Nanobody variants against a Reinekea gamma-glutamylcyclotransferase

The starting design was a 121-residue nanobody modelled against a loop-rich face of the glutathione-specific gamma-glutamylcyclotransferase from Reinekea.

Target: MPWHQANNRIKQLVDSDIDIDHSSLLTDVLRTMGLKPEDRVRYFAYGSQIWAPCFEHSHQAVATVDDFRREYCVLSYLYRGTDRHPGLVLGLQGQPGAQVQGMVFEISVQDLASIFKQEMLTNVYYPAWVVTRSQSEPTPDSAAAPTKQPPERALTFIARGCSDHCVRLSLAQQADLILSAEGARGSSLAYFQQTQHALQQAGVPDEQLSELEQLINQRLAEHS

Starting design: EVQLVESGGGLVQAGGSLRLSCAASGFTFITLRSDWYRQAPGKQRVVVASIKNNGYIRYSNSVKGRFTISRDNAKNTVYLQMNSLKPEDTAVYYCAAKYLISDTLGIYYYWGQGTQVTVSS

Backbone model:
């Protein structure tokens, strides 16, 4: 899938190791789509925001994003691990021919700002507009102004491959970190288990994450 | 303990080529990122190329198009192919790498001792 062309500043970030101010970037992202503070935004969640959203929403639906995959590719040095023993959290990576299922939420611009603060804290993600294919239509907003965003587009956060925190690990190595790391928001294992539960409840299980879950469950049973 | 040993340096005419190697040995580890640095006489050590285990590669502007970094995971060796060498490329070249150590699951950064590259005009 071609990467969204409307965010040239974001492309520069992807190609270089440059830190950018979160407020300035949010402003650029909103301007790219002509969104004002009173508008509503479609947000694609593929990880912890499915089970621990930092926002209120009026609508949600299962959706698919093509040419991306979800994987445990982001080292967590604060929330799910430490500098001396990092954990792992999810990231979205480009991959032609792959697809990922998650949840599209309809949210306010204020809630998007909160997501920016949380997701951009360590500069390991970048925001991107992606095309979504809906499994079902979003729940209609009965109380708010209509969103200006086309129904098939949503904002999401993609792992920044140039980031020192973005890595590629085997399933065994992923399991090692997930089973052992703990940080300010709890263990990497709790993050993994809550994510797997949420994906199952939403009806969007991920086959690659199921293999990792089998390995983790096997290791937990061997130590019980 | 991880040890990094550079080789392949030497004297070469401008326009020529050299291939540097950096062999890693020691504990069982996962290479997260490998770097080549250089330090010209009287100058600070600067990065010229990096390769990450996720396939991301970065070059400094001064070497882009002329140098190629690569890895051989089976040999735990990183390479720097240097083509179209210029007198300005004269420096001590250092490899460095960021590792996840299997036993501790800790992350550490190690340096080699360096290899001299001299490009005559």
């Amino acid at each position: 899938m071609p990467w969204h062309q409307a965010n040239n500043r974001i492309k520069q970030l992807v190609d270089s190791d440059i830190d950018i101010d979160h407020s300035s970037l949010l402003t650029d992202v909103l301007r790219t789509m002509g969104l004002k503070p009173e508008d509503r935004v479609r947000y694609f969640a593929y990880g912890s925001q499915i089970w621990a959203p930092c926002f209120e929403h009026s609508h949600q639906a299962v959706a698919t994003v093509d040419d991306f995959r979800r994987e445990y590719c982001v080292l967590s040095y604060l929330y799910r691990g430490t500098d001396r023993h990092p954990g792992l959290v999810l990231g979205l990576q480009g991959q032609p021919g792959a697809q990922v299922q998650g949840m599209v939420f309809e949210i306010s611009v204020q809630d998007l700002a909160s997501i920016f603060k949380q997701e951009m804290l360590t500069n390991v993600y970048y925001p991107a507009w992606v095309v979504t294919r809906s499994q079902s239509e979003p729940t209609p907003d009965s109380a708010a102004a209509p969103t200006k965003q086309p129904p098939e587009r949503a904002l999401t956060f993609i792992a920044r491959g140039c980031s020192d925190h973005c890595v590629r690990l085997s399933l065994a190595q992923q399991a090692d970190l997930i089973l052992s790391a703990e940080g300010a928001r709890g263990s990497s294992l709790a993050y993994f288990q809550q994510t797997q539960h949420a994906l199952q409840q939403a009806g969007v299980p991920d086959e690659q994450l199921s293999e990792l879950e089998q390995l983790i469950n096997q290791r937990l049973a061997e130590h019980s | 303990e991880v040890q990094l040993v550079e080789s392949g340096g030497g004297l070469v005419q401008a326009g020529g080529s050299l291939r540097l190697s950096c062999a890693a040995s020691g504990f069982t580890f996962i290479t997260l990122r490998s770097d080549w640095y250089r330090q010209a006489p009287g100058k600070q050590r600067v990065v010229v190329a990096s390769i990450k285990n996720n396939g991301y590669i970065r070059y400094s502007n001064s070497v882009k198009g002329r140098f190629t970094i690569s890895r051989d995971n089976a040999k735990n060796t990183v390479y720097l192919q240097m083509n179209s060498l210029k007198p300005e490329d004269t420096a001590v070249y250092y490899c460095a790498a960021k590792y996840l150590i299997s036993d501790t699951l800790g992350i550490y950064y190690y340096w080699g001792q360096g290899t001299q590259v001299t490009v005559s005009s």

Numbering is sequential along each chain rather than by an antibody scheme. CDR2 lay along the target loop from Gly161 to Leu169, where the binder's Lys52, Asn53 and Asn54 hydrogen-bonded to backbone and its Tyr56 rested on target Gly161 and Cys162. Binder Arg33 and Lys98 formed salt bridges with that loop's Asp164. In CDR1, Ile30 met target Leu169 and Gln173, and Leu32 met target Val167. In CDR3, Leu100 and Leu105 leaned on the target helix at Leu177, while Ile107 touched target Tyr77 and Pro86.

All structures and outcomes here were computed, not measured, with each effect judged by comparing predicted interfaces. Each trial was built on and compared with the best design so far, called the reference.

1. With isoleucine in place of Leu32 and valine in place of Ile107, predicted affinity was higher. Ile32 kept target Val167 and also reached Asp164, while the smaller Val107 still met target Tyr77 and Pro86. Binder Asn53 gained contact with Val167 too. The beta-branched side chains may have fitted more neatly, though neither mutation can be credited alone. This variant became the reference.

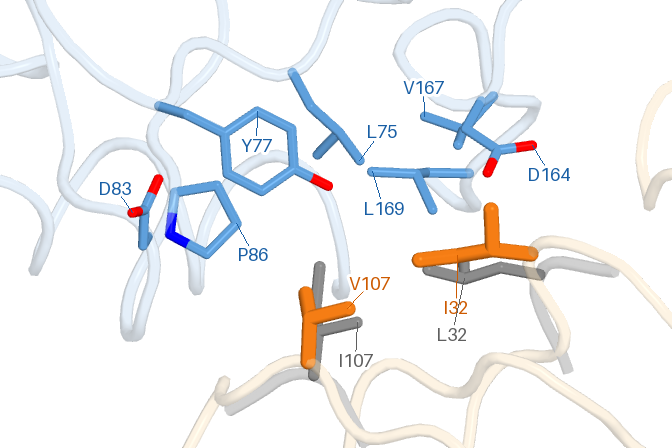
Isoleucine in place of Leu32 and valine in place of Ile107, with old side chains gray, new ones orange, and target residues including Tyr77, Pro86, Asp164 and Val167 blue. Only one of the repeated predictions is pictured each time, with dashes for its possible hydrogen bonds; some don't hold up in repeat predictions, and the text doesn't count them.

2. Arginine in place of Gly106 left the ranking about the same. Glycine had only grazed target Arg84. The arginine lay against it but brought two positive charges together, which may have cancelled any benefit. The reference stood.

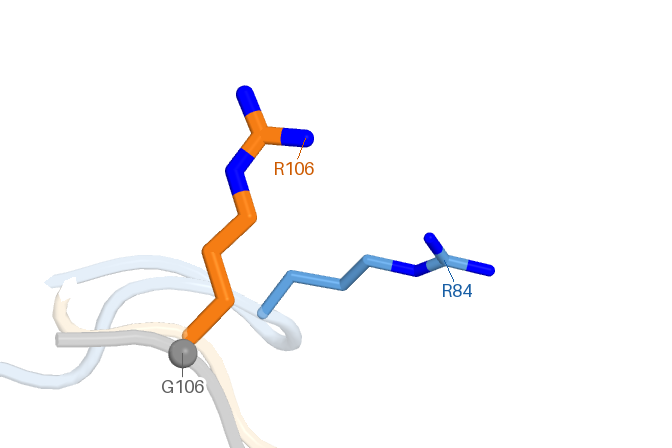
Arginine in place of Gly106, beside target Arg84.

3. Arginine in place of Lys52 also made little difference to predicted affinity. Lysine had hydrogen-bonded to the backbone of target Ser163 and Cys166, whereas arginine bonded to the Cys162 backbone and formed a salt bridge with Asp164. It looked like an even trade and was not kept.

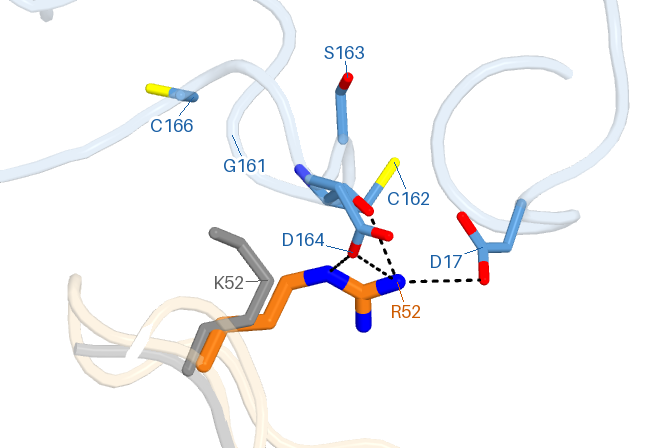
Arginine in place of Lys52, with target Cys162, Ser163, Asp164 and Cys166.

4. Leucine in place of Ile32, together with aspartate in place of Asn54, ranked far lower and was dropped. The binder could no longer be placed reliably. Leucine had been tolerated in the starting design, so suspicion fell on the aspartate, though it was not tested alone. Asn54 had bonded to the backbone of target Gly161 and Cys166, and aspartate cannot donate hydrogen bonds as an amide does.

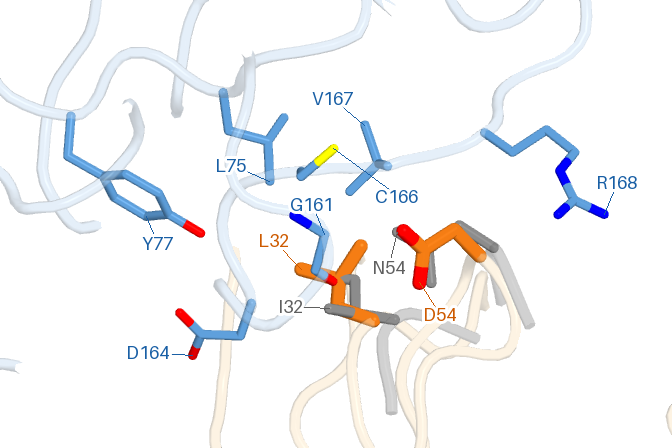
Leucine in place of Ile32 and aspartate in place of Asn54, with target Gly161, Asp164, Cys166 and Val167.

5. Valine in place of Ile32 was inferior by the score. It touched the same target residues, Asp164 and Val167, and the backbone of binder Thr104 even gained a hydrogen bond to target His85. The contacts did not explain the loss, though valine may have filled the space less fully. Ile32 stayed.

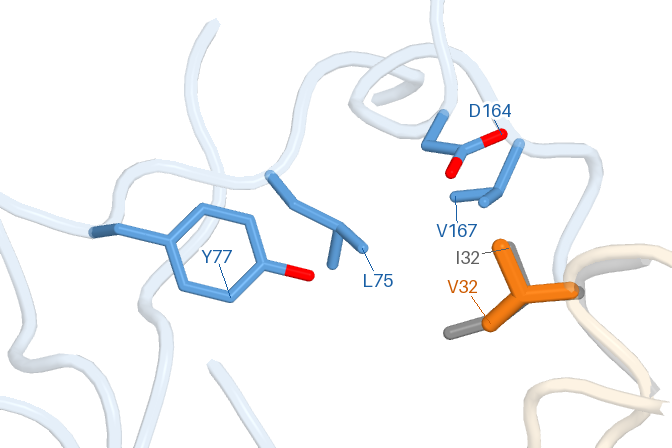
Valine in place of Ile32, with target Leu75, Tyr77, Asp164 and Val167.

6. A variant with tyrosine in place of Ile32 and serine in place of Tyr56 was predicted to bind far more weakly, and was set aside. No dependable complex emerged. Crowding near target Val167, lost packing at Gly161 and Cys162, or both could have been responsible.

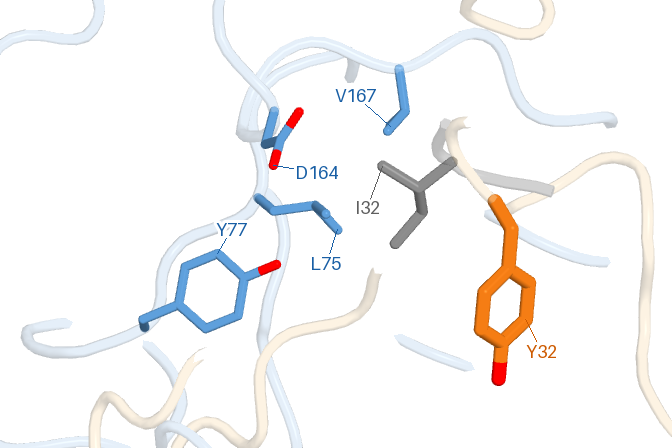
Tyrosine in place of Ile32, laid onto the reference's pose, with target Leu75, Tyr77, Asp164 and Val167.

7. On its own, tyrosine in place of Ile32 ranked far lower and was rejected. The pose was again uncertain, so this mutation was enough to produce a loss like the previous one. The ring was probably too bulky for the space isoleucine occupied against target Asp164 and Val167.

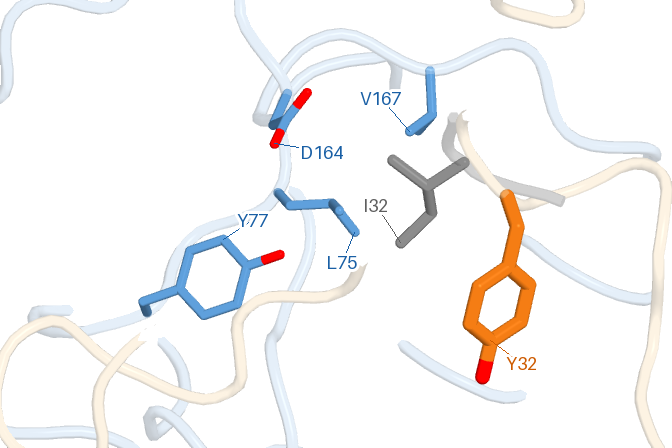
Tyrosine in place of Ile32, overlaid on the reference's pose near target Leu75, Tyr77, Asp164 and Val167.

8. With methionine in place of Ile32 and tyrosine in place of Lys52, predicted affinity was much lower, and neither was kept. There was no trustworthy pose to inspect. The pair removed both a branched side chain beside target Val167 and an amine that bonded to target backbone, and their effects could not be separated.

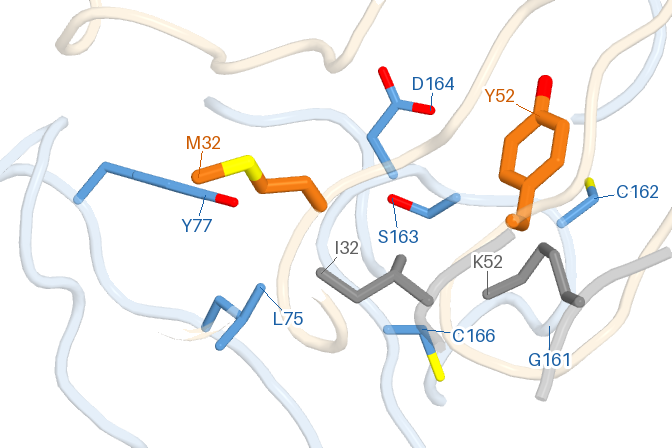
Methionine in place of Ile32 and tyrosine in place of Lys52, with target Leu75, Cys162, Ser163, Asp164 and Cys166.

9. Leucine in place of Asn53 was far inferior by the score and was discarded. The complex lost any well-defined arrangement. Asparagine had lain against target Val167 and Arg168 and hydrogen-bonded to the Arg168 backbone. Leucine is similar in size but has no polar group, which suggested that the bond mattered.

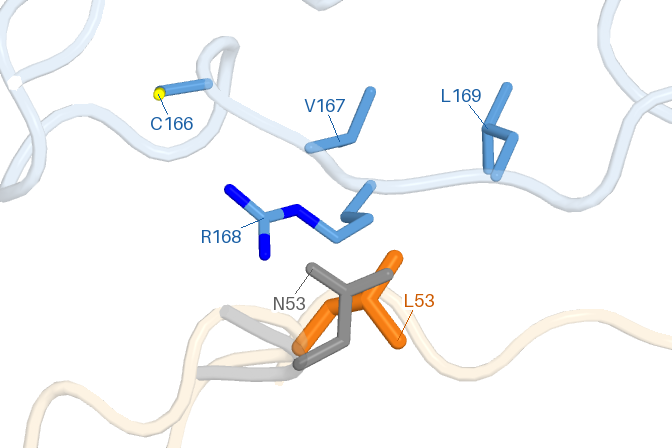
Leucine in place of Asn53, with target Cys166, Val167, Arg168 and Leu169.

10. Histidine in place of Ile30, combined with tryptophan in place of Asn53, ranked about level with the reference. His30 kept target Leu169, gave up Gln173 and bonded to the Arg168 backbone. Trp53 bonded to the backbone of target Cys166 and covered Cys166 to Arg168. Elsewhere, binder Tyr56 gained a hydrogen bond to target Lys11, and binder Leu100 shifted from target Leu177 to Leu169. Unlike leucine, both new side chains can donate hydrogen bonds, which may be why the pair was tolerated. It was not carried forward.

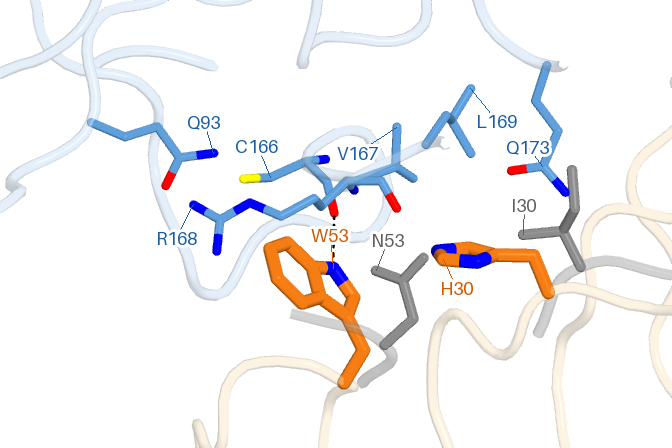
Histidine in place of Ile30 and tryptophan in place of Asn53, with target Cys166 to Leu169 and Gln173.

11. Serine in place of Asn54 was predicted to bind about as tightly. It kept the bond to the backbone of target Gly161 but not Cys166. Binder Lys52 traded its bonds to target Ser163 and Cys166 for the Cys162 backbone and a salt bridge with Asp164, and binder Ile32 reached target Leu75. A small neutral donor seemed sufficient, but Asn54 stayed.

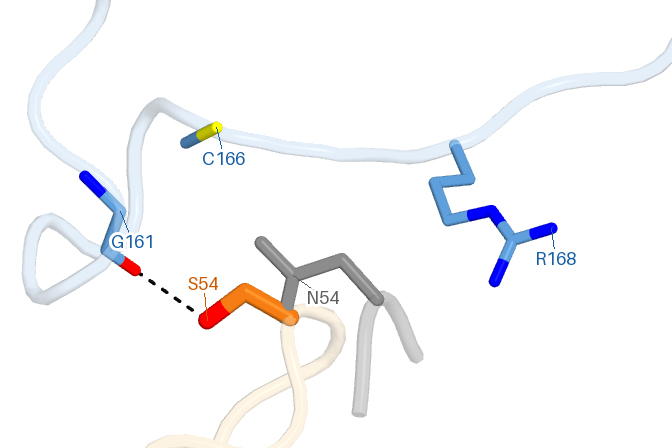
Serine in place of Asn54, with target Gly161, Cys166 and Arg168.

12. Leucine in place of Tyr56 was roughly equal by the score. It lost target Gly161 but still lay against Cys162, suggesting that an aromatic ring was not essential. The reference was unchanged.

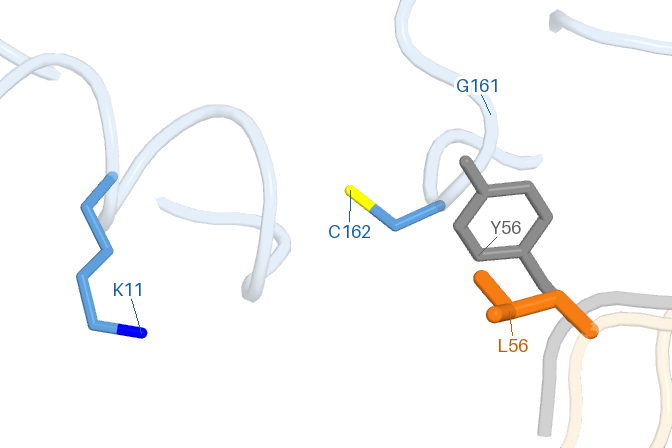
Leucine in place of Tyr56, with target Lys11, Gly161 and Cys162.

13. Isoleucine in place of Leu100 ranked higher and entered the reference. Leucine had rested on target Leu177, whereas isoleucine only brushed Leu75, Pro86 and Leu177, so the gain may have been indirect. Binder Ile32 now met target Leu75, and binder Val107 made a backbone-to-backbone hydrogen bond with target Arg84, although binder Ile30 lost target Leu169.

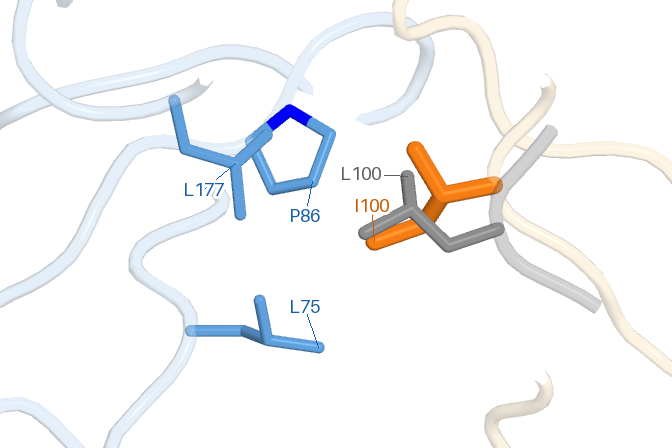
Isoleucine in place of Leu100, with target Leu75, Pro86 and Leu177.

14. With alanine in place of Tyr56, the design was predicted to bind more weakly. Alanine scarcely reached target Gly161 and lost Cys162, and binder Lys52 lost its bond to target Cys166. A new contact between binder Tyr108 and target Arg84 did not make up the difference. Since leucine had been tolerated, the position seemed to need some bulk. Tyr56 stayed.

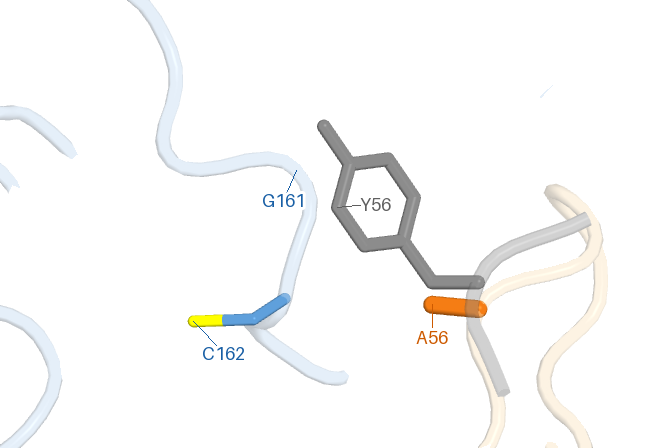
Alanine in place of Tyr56, with target Gly161 and Cys162.

15. Tyrosine in place of Ile32, now alongside Ile100, gave far lower predicted affinity and was not kept. Isoleucine had sat against target Leu75 and Val167, while the tyrosine variant found no convincing placement. The change in CDR3 had apparently made no room for a ring.

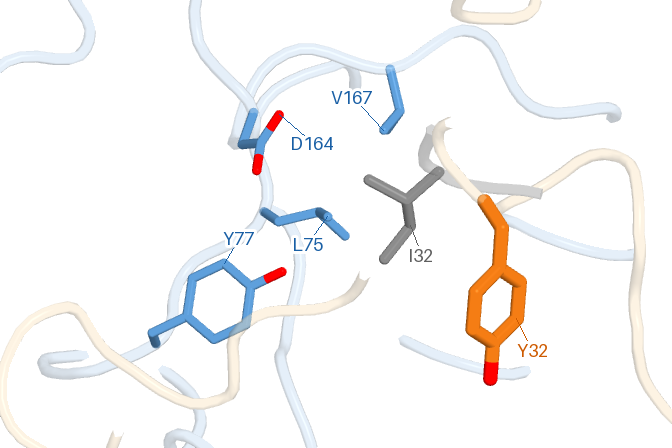
Tyrosine in place of Ile32, superposed on the reference's pose with target Leu75, Tyr77, Asp164 and Val167.

16. Aspartate in place of Arg58 was superior by the score and was adopted. Neither residue made lasting contact with the target. Binder Lys52 moved its hydrogen bonding from the backbone of target Ser163 and Cys166 to that of Cys162, and binder Asn53 stopped packing against target Arg168. These shifts did not clearly explain the gain, which may have come from the altered charge around CDR2.

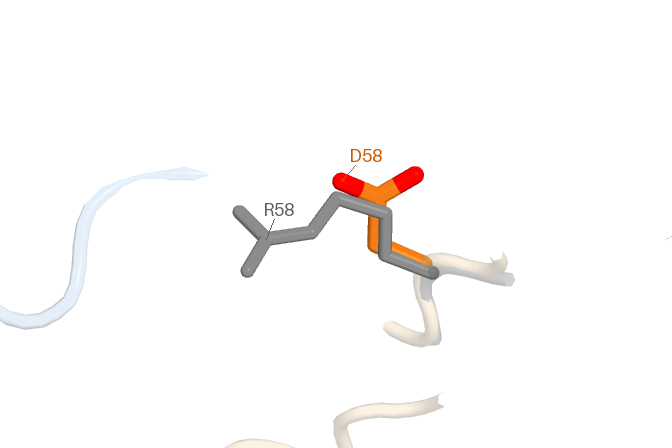
Aspartate in place of Arg58, with no target residue near enough to draw.

The best design overall carried Ile32, Asp58, Ile100 and Val107. It ranked far higher than the start, and its interface was predicted with confidence.

Final design: EVQLVESGGGLVQAGGSLRLSCAASGFTFITIRSDWYRQAPGKQRVVVASIKNNGYIDYSNSVKGRFTISRDNAKNTVYLQMNSLKPEDTAVYYCAAKYIISDTLGVYYYWGQGTQVTVSS

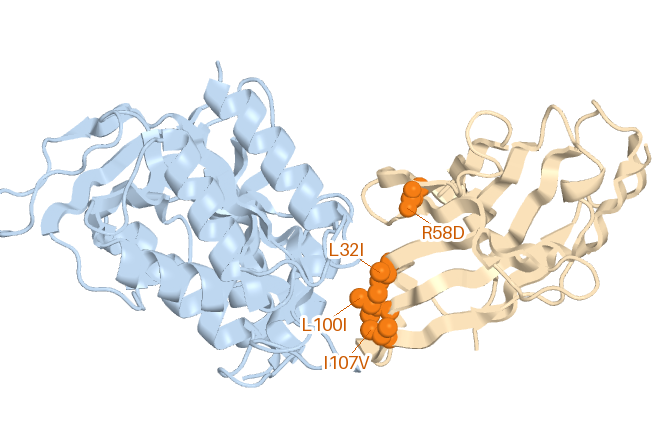
The final complex, with the target pale blue, the binder pale orange and side chains that differ from the start as orange spheres.

Against this target, the predictions favored hydrogen-bond donors facing the backbone from Gly161 to Arg168. On the binder, that meant lysine or arginine at 52, asparagine at 53 (or tryptophan when paired with His30), and asparagine or serine at 54. Binder Arg33, never varied, retained its salt bridge with target Asp164. For packing, they favored isoleucine at 32, tyrosine or leucine at 56, and a CDR3 with Ile100 and Leu105 against target Leu177 and Val107 against target Arg84 and Pro86. Outside the contact area, aspartate was preferred to arginine at 58.

The binder choices to avoid were tyrosine or valine at 32, leucine at 53 and alanine at 56. Aspartate at 54, methionine at 32 and tyrosine at 52 were also suspect, though each was seen only in a double mutation.